How can a binder grip a protein surface where charged side chains, exposed backbone and a bulky aromatic ring lie side by side? Covering such a patch strips water from its polar groups, which then need new partners. That is the problem posed by the strands and loops at this site on a bacterial VOC domain-containing protein, and the binder facing it is a nanobody (VHH).

Target sequence: MIDHFEIKVVDVNACVGFYSKVLTPLGIELKWSDEAAAGFGLVGEPNTRFLIEKGAQSAPCHIAFKANDKASVEAFHKAGIEAGFTCNGEPGLREHYAPNYYAAFLYDPDGNNIEAVVYL

Starting nanobody: QLQLQESGPGLVKPSETLSLTCTVSGGPVLVRGYLESWIRQPPGKGLEWIGQISYSGRTNYNPSLKNRVTISVDTSKNQFSLKLSSVTAADTAVYYCARTDGIDGEIDSRGQGTLVTVSS

In silico complex, binder last:
């Protein structure tokens, strides 16, 4: 599947703040960061699998991160809401996508649609 | 021209702390875009990632080592170090220091390795 994925963001520090908070319940942690870029990856691995790099904003994208369970999807969304970020879909079933598709959605600071999903 | 060399005791008693130092020559320790890493190879087994430290000082450790790992840097000596506490015979391995690419985690440069035996 995808080995690693990179997006351009206008404000690296703001996006590090968002992704560090919402991805932690999904077992994803910051590996490195500076003023120009940051890399995230799975706890227990050396690899960077998701990267943000400073650049001009393009059309917003959609990214779904895999969650381990229903509680992790809920914690993803709660972390974002409590930090003041914008909901784009509360935790719940999305049966029109697939049976037992449980997901939640947030906008990052650049307006990208960020999802956590698990199949129950 | 970049060279990494491990140094430290080759024999460590059970329950004690394994302590290794990696001396970097041909360039500075901590270079943007790279990570300073420790890896090991137990006898007859594959490589195992121990942990890493980034240019900004962020550390990530293999959770399978149960928080026994500490990695640190001494920029004045151009060195980085590994401490692994509470060792057992299972920690017998060839230990390597390495500089890895911050994006894909591939080894850019590696020391020749040093055998550490945990034995009474």
């Amino acid at each position: 599947m995808i080995d690693h994925f990179e997006i351009k963001v206008v404000d690296v520090n703001a996006c590090v703040g968002f992704y560090s908070k919402v991805l932690t319940p999904l077992g994803i942690e910051l590996k490195w960061s500076d003023e120009a870029a940051a890399g995230f990856g799975l706890v227990g691995e050396p690899n960077t699998r998701f990267l943000i790099e400073k650049g001009a904003q393009s059309a917003p994208c959609h990214i779904a991160f895999k969650a381990n369970d229903k509680a992790s999807v809920e914690a993803f969304h709660k972390a974002g809401i409590e930090a003041g970020f914008t909901c784009n879909g509360e935790p719940g079933l999305r049966e029109h996508y697939a049976p037992n598709y449980y997901a939640a959605f947030l906008y990052d600071p650049d307006g990208n649609n960020i999802e956590a999903v698990v199949y129950l | 021209q970049l060279q990494l060399q491990e140094s430290g005791p080759g024999l460590v008693k059970p329950s004690e702390t394994l302590s290794l130092t990696c001396t970097v020559s041909g360039g500075p320790v901590l270079v943007r875009g790279y990570l300073e890493s420790w890896i090991r190879q137990p006898p007859g087994k594959g490589l195992e990632w121990i942990g890493q430290i980034s240019y900004s000082g962020r550390t990530n450790y293999n959770p399978s080592l149960k928080n026994r790992v500490t990695i640190s840097v001494d920029t004045s000596k151009n060195q980085f170090s590994l401490k692994l506490s509470s060792v057992t015979a299972a920690d017998t391995a060839v230990y390597y220091c390495a500089r890895t690419d911050g994006i894909d985690g591939e080894i850019d440069s590696r020391g020749q390795g040093t055998l550490v035996t945990v034995s009474s």

Every structure here is predicted, and every outcome is computed from the modelled interface rather than measured. Residues are numbered sequentially along each chain, not by an antibody scheme.

The nanobody meets the target with its binding loops, CDR1, CDR2 and CDR3, and part of its framework. Each mutant is made from and compared with the baseline, the best design so far.

## Mutant 1: positions 32 and 104

What happens when the binder takes Arg32→Gln in CDR1 and Asp104→Arg in CDR3?

The pair is disfavored by the calculation. In the baseline, Arg32 forms salt bridges with target Asp34 and Glu35, while Asp104 only grazes target Asn47. The mutant cannot be placed reliably on the target. Lost charge pairing is a plausible cause, but neither substitution is tested alone.

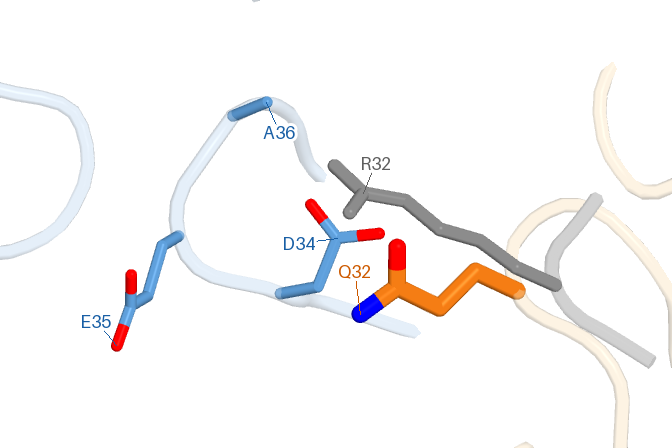
Arg32→Gln near target Asp34, Glu35 and Ala36, with the old side chain gray, the new one orange and target residues blue. Dashes in these pictures mark polar contacts in a single prediction; the text goes by what most predictions agree on, which may be fewer bonds.

## Mutant 2: position 52

How does Gln52→His in CDR2 fare?

The calculation strongly disfavors it. Gln52 rests against target Pro46 and hydrogen-bonds to its backbone, whereas histidine yields no dependable model of the complex. A shorter, stiffer side chain may be unable to reproduce that geometry.

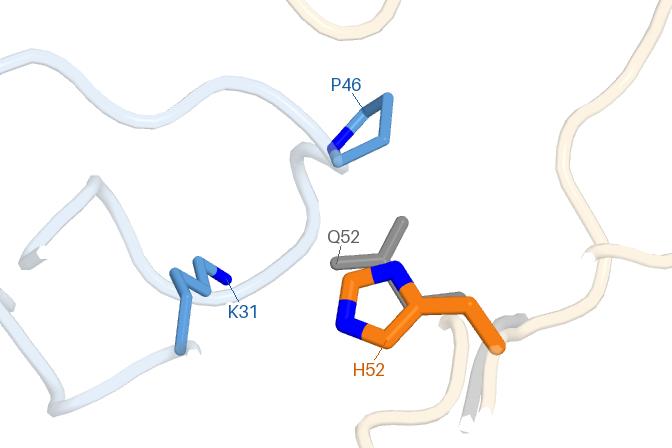
Gln52→His beside target Lys31 and Pro46.

## Mutant 3: positions 52 and 60

What if Gln52→His comes with Asn60→Tyr, also in CDR2?

This combination is heavily disfavored. Besides Gln52's hold on target Pro46, it removes an asparagine that lies against target Lys31 and hydrogen-bonds to target Glu29 and the Leu30 backbone. The mutant's position is too uncertain to assign new contacts.

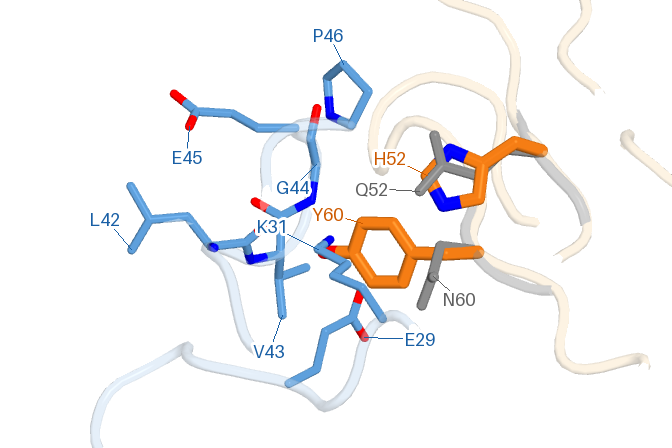
Gln52→His and Asn60→Tyr laid onto the baseline's pose, near target Glu29, Lys31 and Leu42 through Pro46.

## Mutant 4: position 60

What does the binder's Asn60→Tyr do by itself?

Alone, it is also strongly disfavored. No clear binding arrangement emerges. The large ring probably fits poorly where a compact amide reaches target Glu29 and the Leu30 backbone.

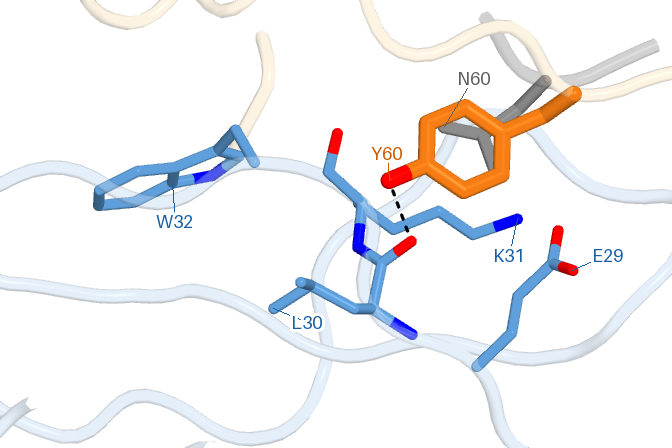
Asn60→Tyr beside target Glu29 through Trp32.

## Mutant 5: position 32

Where does Arg32→Tyr in CDR1 leave the design?

It is disfavored by a wide margin. Tyrosine can hydrogen-bond but lacks the positive charge that pairs with target Asp34 and Glu35. That may explain why the prediction finds no convincing placement.

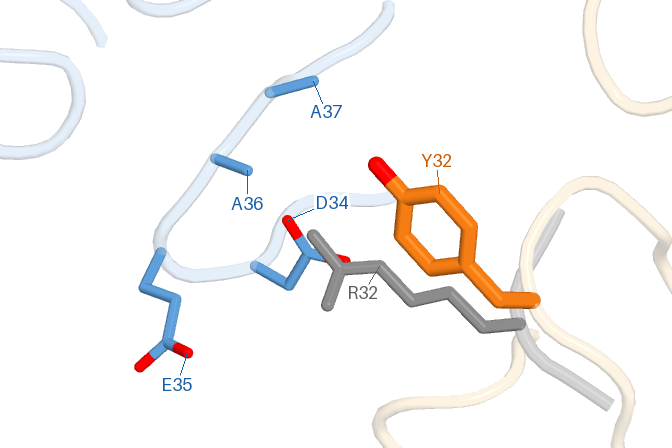
Arg32→Tyr near target Asp34 through Ala37.

## Mutant 6: position 52

How does the calculation treat Gln52→Glu in CDR2?

It strongly disfavors the substitution, and the complex becomes uncertain. Glutamate has nearly glutamine's shape, but it is charged and cannot donate a hydrogen bond. The backbone carbonyl of target Pro46 needs a donor, so matching shape is probably not enough.

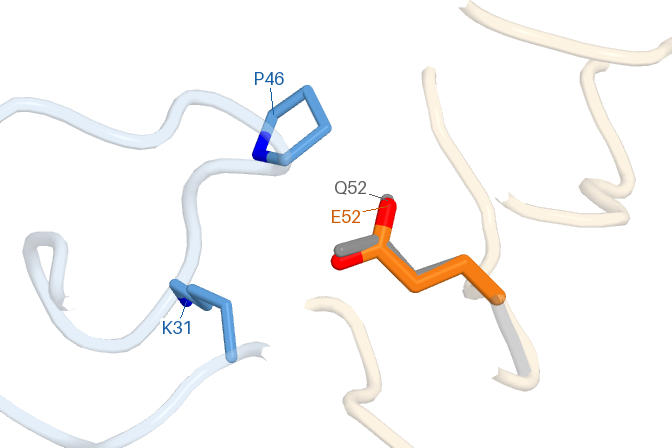
Gln52→Glu superimposed on the baseline's pose, with target Lys31 and Pro46.

## Mutant 7: positions 32 and 102

What follows from Arg32→Asp in CDR1 together with Gly102→Ser in CDR3?

The mutant is heavily disfavored. Aspartate puts a negative charge where arginine pairs with target Asp34 and Glu35, and serine replaces a glycine whose backbone hydrogen-bonds to target Trp32 and Thr48. Repulsion is a reasonable suspect, but the new model is unreliable and serine's share is unknown.

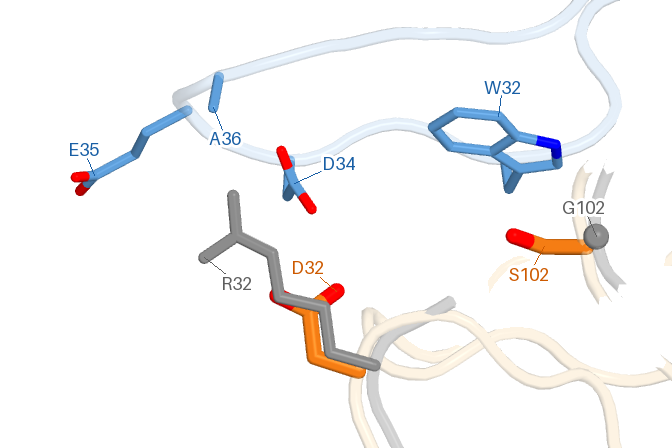
Arg32→Asp and Gly102→Ser with target Trp32, Asp34, Glu35 and Ala36.

## Mutant 8: position 60

How does Asn60→Asp in CDR2 compare with the baseline?

The calculation sharply disfavors it and offers no trustworthy pose. Aspartate cannot donate hydrogen bonds as asparagine does, and it would bring negative charge close to target Glu29. Together with the tyrosine result, this suggests that the position needs a small donor.

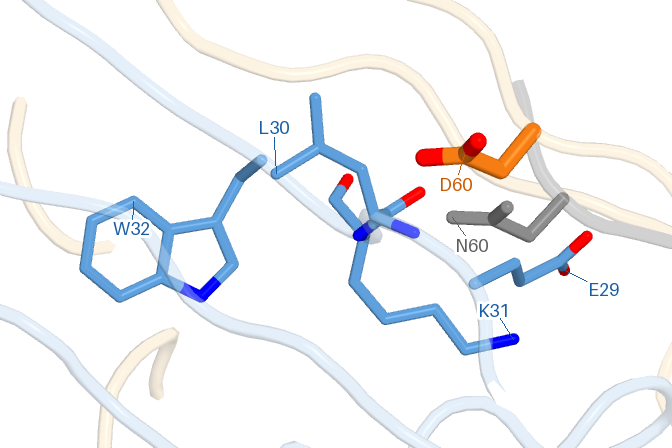
Asn60→Asp beside target Glu29 through Trp32.

## Mutant 9: position 58

What is the effect of Arg58→Ile in CDR2?

It is strongly favored by the calculation and becomes the baseline. Arginine lies against target Leu30 and Lys31; isoleucine keeps those contacts and extends them to Trp32 and Ser33. A branched hydrocarbon probably fits this strand better, and it removes a positive charge near target Lys31.

Elsewhere, binder Ser56 gains a hydrogen bond to the target's Ser33 backbone, and binder Asn60 settles against target Glu29. Binder Arg32 gives up its salt bridge to target Glu35.

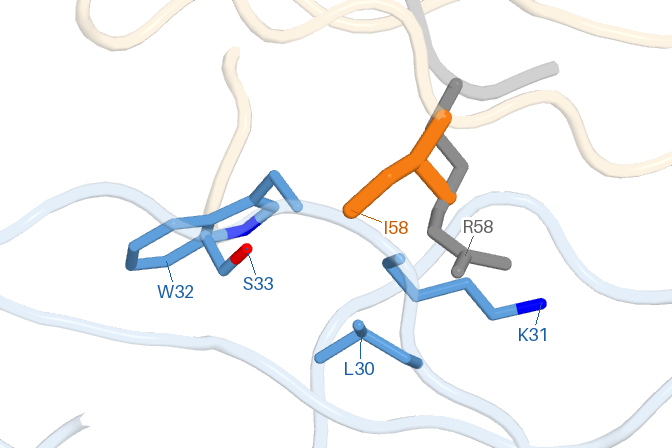
Arg58→Ile along target Leu30 through Ser33.

## Mutant 10: position 56

With binder Ile58 in place, what does Ser56→Thr in CDR2 do?

The calculation favors it, so Thr56 is carried forward. Like serine, threonine hydrogen-bonds to the backbone of target Ser33. The new contact is next door, where binder Tyr55 gains a hydrogen bond to target Asp34. The added methyl group may help steady the loop.

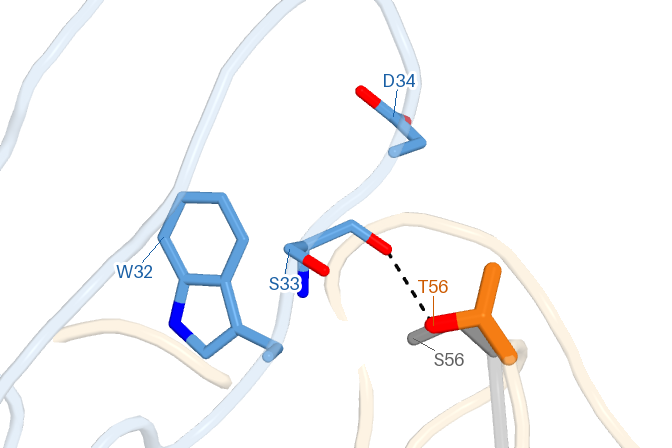
Ser56→Thr near target Trp32, Ser33 and Asp34.

## Mutant 11: positions 52 and 58

How do Gln52→His and Ile58→Leu fare together in CDR2?

They are strongly disfavored. His52 leaves target Pro46 to lean on target Lys31 and hydrogen-bond to its backbone. Leu58 still touches target Leu30 and Lys31 but no longer reaches Trp32 or Ser33. Binder Tyr55 loses its hold on target Asp34, although binder Leu35 gains contact with target Trp32. Histidine is also disfavored alone in the starting design, so leucine's own cost is unclear.

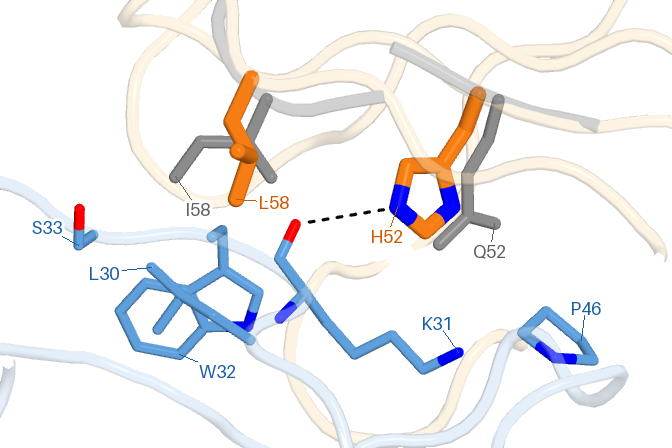
Gln52→His and Ile58→Leu with target Leu30 through Ser33 and Pro46.

## Mutant 12: position 102

What comes of Gly102→Glu in CDR3?

The calculation is essentially indifferent, and the baseline stays. Glutamate preserves the backbone hydrogen bonds to target Trp32 and Thr48 and adds packing against Trp32. There is evidently room for a side chain, but added contact does not guarantee a better design.

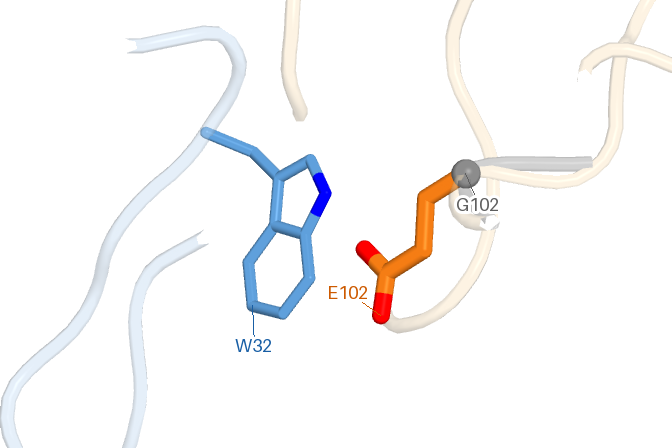
Gly102→Glu beside target Trp32.

## Mutant 13: position 54

How does the design respond to Ser54→Arg in CDR2?

This substitution is heavily disfavored. Serine sits against target Trp32, and with arginine the nanobody has no well-defined placement. The long, positive side chain may crowd that ring or be repelled by target Lys31.

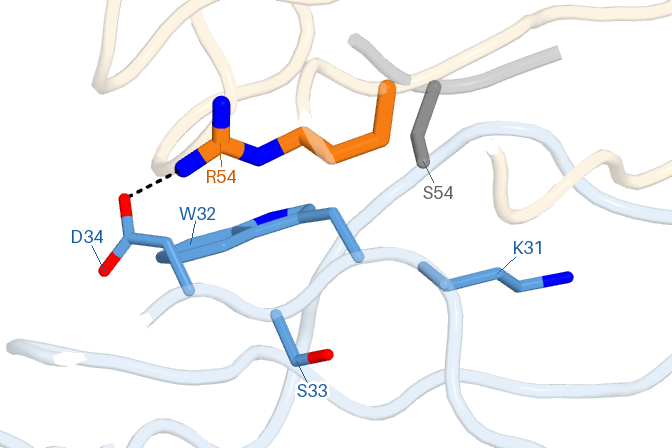
Ser54→Arg near target Lys31 through Asp34.

## Mutant 14: positions 56 and 102

What results from Thr56→Leu in CDR2 plus Gly102→Leu in CDR3?

The calculation strongly disfavors the pair. Leu56 trades the hydrogen bond to the target's Ser33 backbone for contact with Asp34. Leu102 rests on target Trp32 but loses the backbone hydrogen bonds to it and to target Thr48. Binder Tyr55 also parts from target Asp34, and binder Ile58 from target Lys31. The new packing apparently cannot repay these losses, though neither leucine can be singled out.

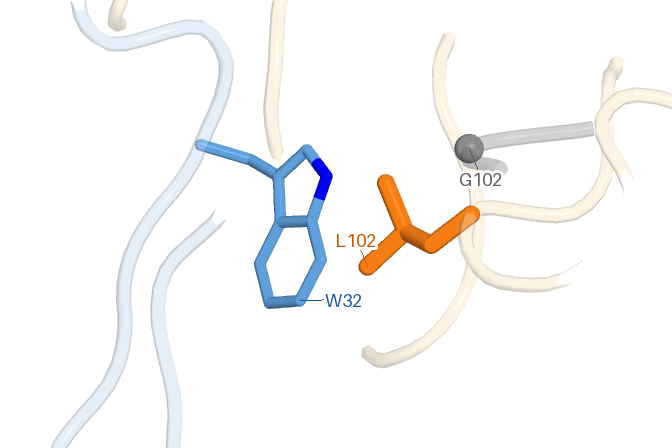
Gly102→Leu beside target Trp32.

## Mutant 15: positions 35 and 102

What happens with Leu35→Phe in CDR1 and Gly102→Ala in CDR3?

The pair is favored, and both substitutions join the baseline. Leu35 only brushes target Lys31 and Trp32, whereas phenylalanine packs against them. Ala102 keeps the backbone hydrogen bond to target Thr48 but loses the one to Trp32. The larger ring plausibly fills spare space, but the gain cannot be assigned to either substitution alone.

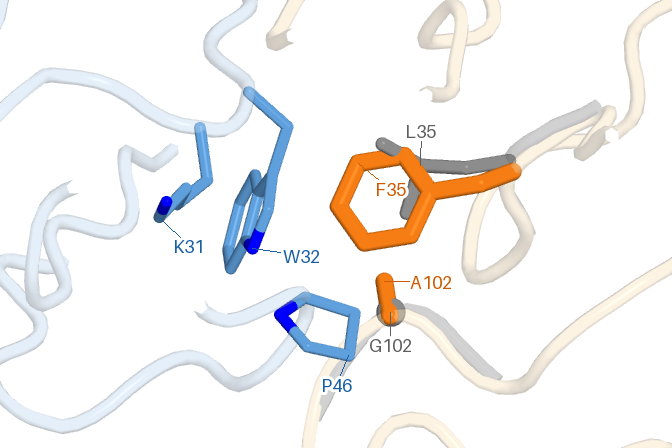
Leu35→Phe and Gly102→Ala with target Lys31, Trp32 and Pro46.

## Mutant 16: position 52

Where does Gln52→Leu in CDR2 stand against this baseline?

It is disfavored by the calculation. Leucine maintains contact with target Pro46 but cannot hydrogen-bond to its backbone. Alongside the histidine and glutamate results, this suggests that glutamine's value lies in a well-placed donor.

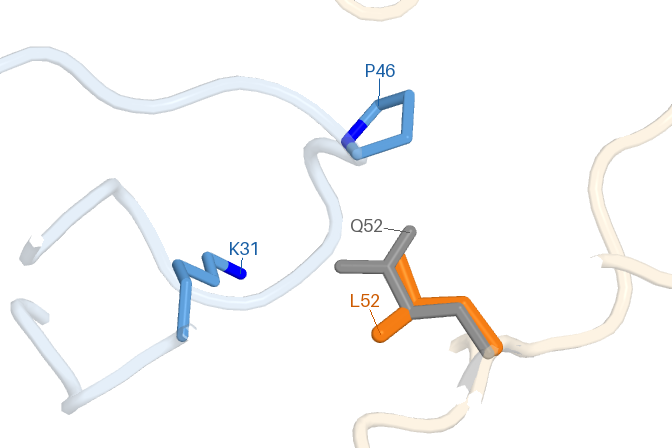
Gln52→Leu beside target Lys31 and Pro46.

## Mutant 17: position 55

What does Tyr55→Glu in CDR2 do?

It is neither clearly favored nor disfavored, so Tyr55 stays. Tyrosine touches and hydrogen-bonds to target Asp34, while glutamate puts a like charge near it. These contacts would suggest a penalty and do not explain the even result.

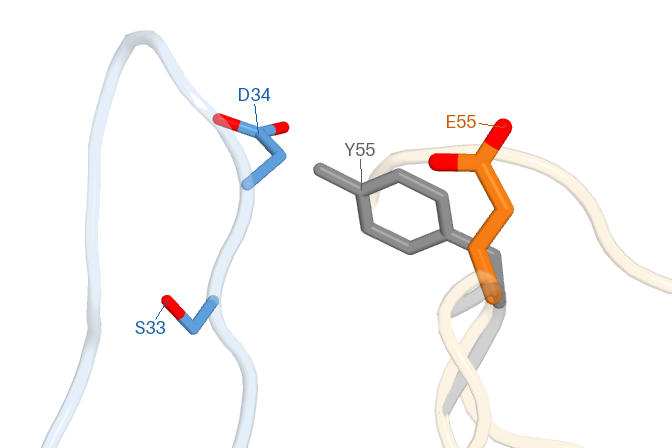
Tyr55→Glu near target Ser33 and Asp34.

## What this target wants

The best design overall is mutant 15, which carries Leu35→Phe, Ser56→Thr, Arg58→Ile and Gly102→Ala. The calculation strongly favors it over the start and models its interface with confidence.

Its sequence: QLQLQESGPGLVKPSETLSLTCTVSGGPVLVRGYFESWIRQPPGKGLEWIGQISYTGITNYNPSLKNRVTISVDTSKNQFSLKLSSVTAADTAVYYCARTDAIDGEIDSRGQGTLVTVSS

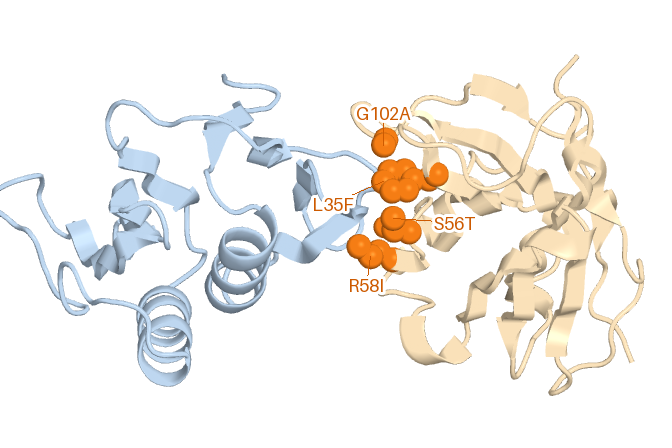
The whole final complex, with the target pale blue, the binder pale orange and the side chains that differ from the start as orange spheres.

The predictions favor a CDR2 that combines close packing with well-placed hydrogen bonds. Binder Ile58 covers the target strand from Leu30 to Ser33, and binder Thr56 bonds to that strand's backbone. Neutral amides are preferred at binder Gln52, facing target Pro46, and binder Asn60, facing target Glu29 and Leu30.

Around target Trp32, the favored binder has a small Ser54 and an aromatic Phe35, the latter tested only with Ala102. Its positive Arg32 pairs with target Asp34. Framework Trp49 and Pro63 cover the target loop from Val43 to Pro46, while CDR3 residues 102 to 104 use their backbone to hydrogen-bond to target Asn47 and Thr48.

Glutamate is tolerated at binder positions 55 and 102, without clear gain. The predictions argue against removing the binder's positive charge at 32, replacing its amides at 52 or 60, putting arginine at 54, or placing leucines at 56 and 102 together.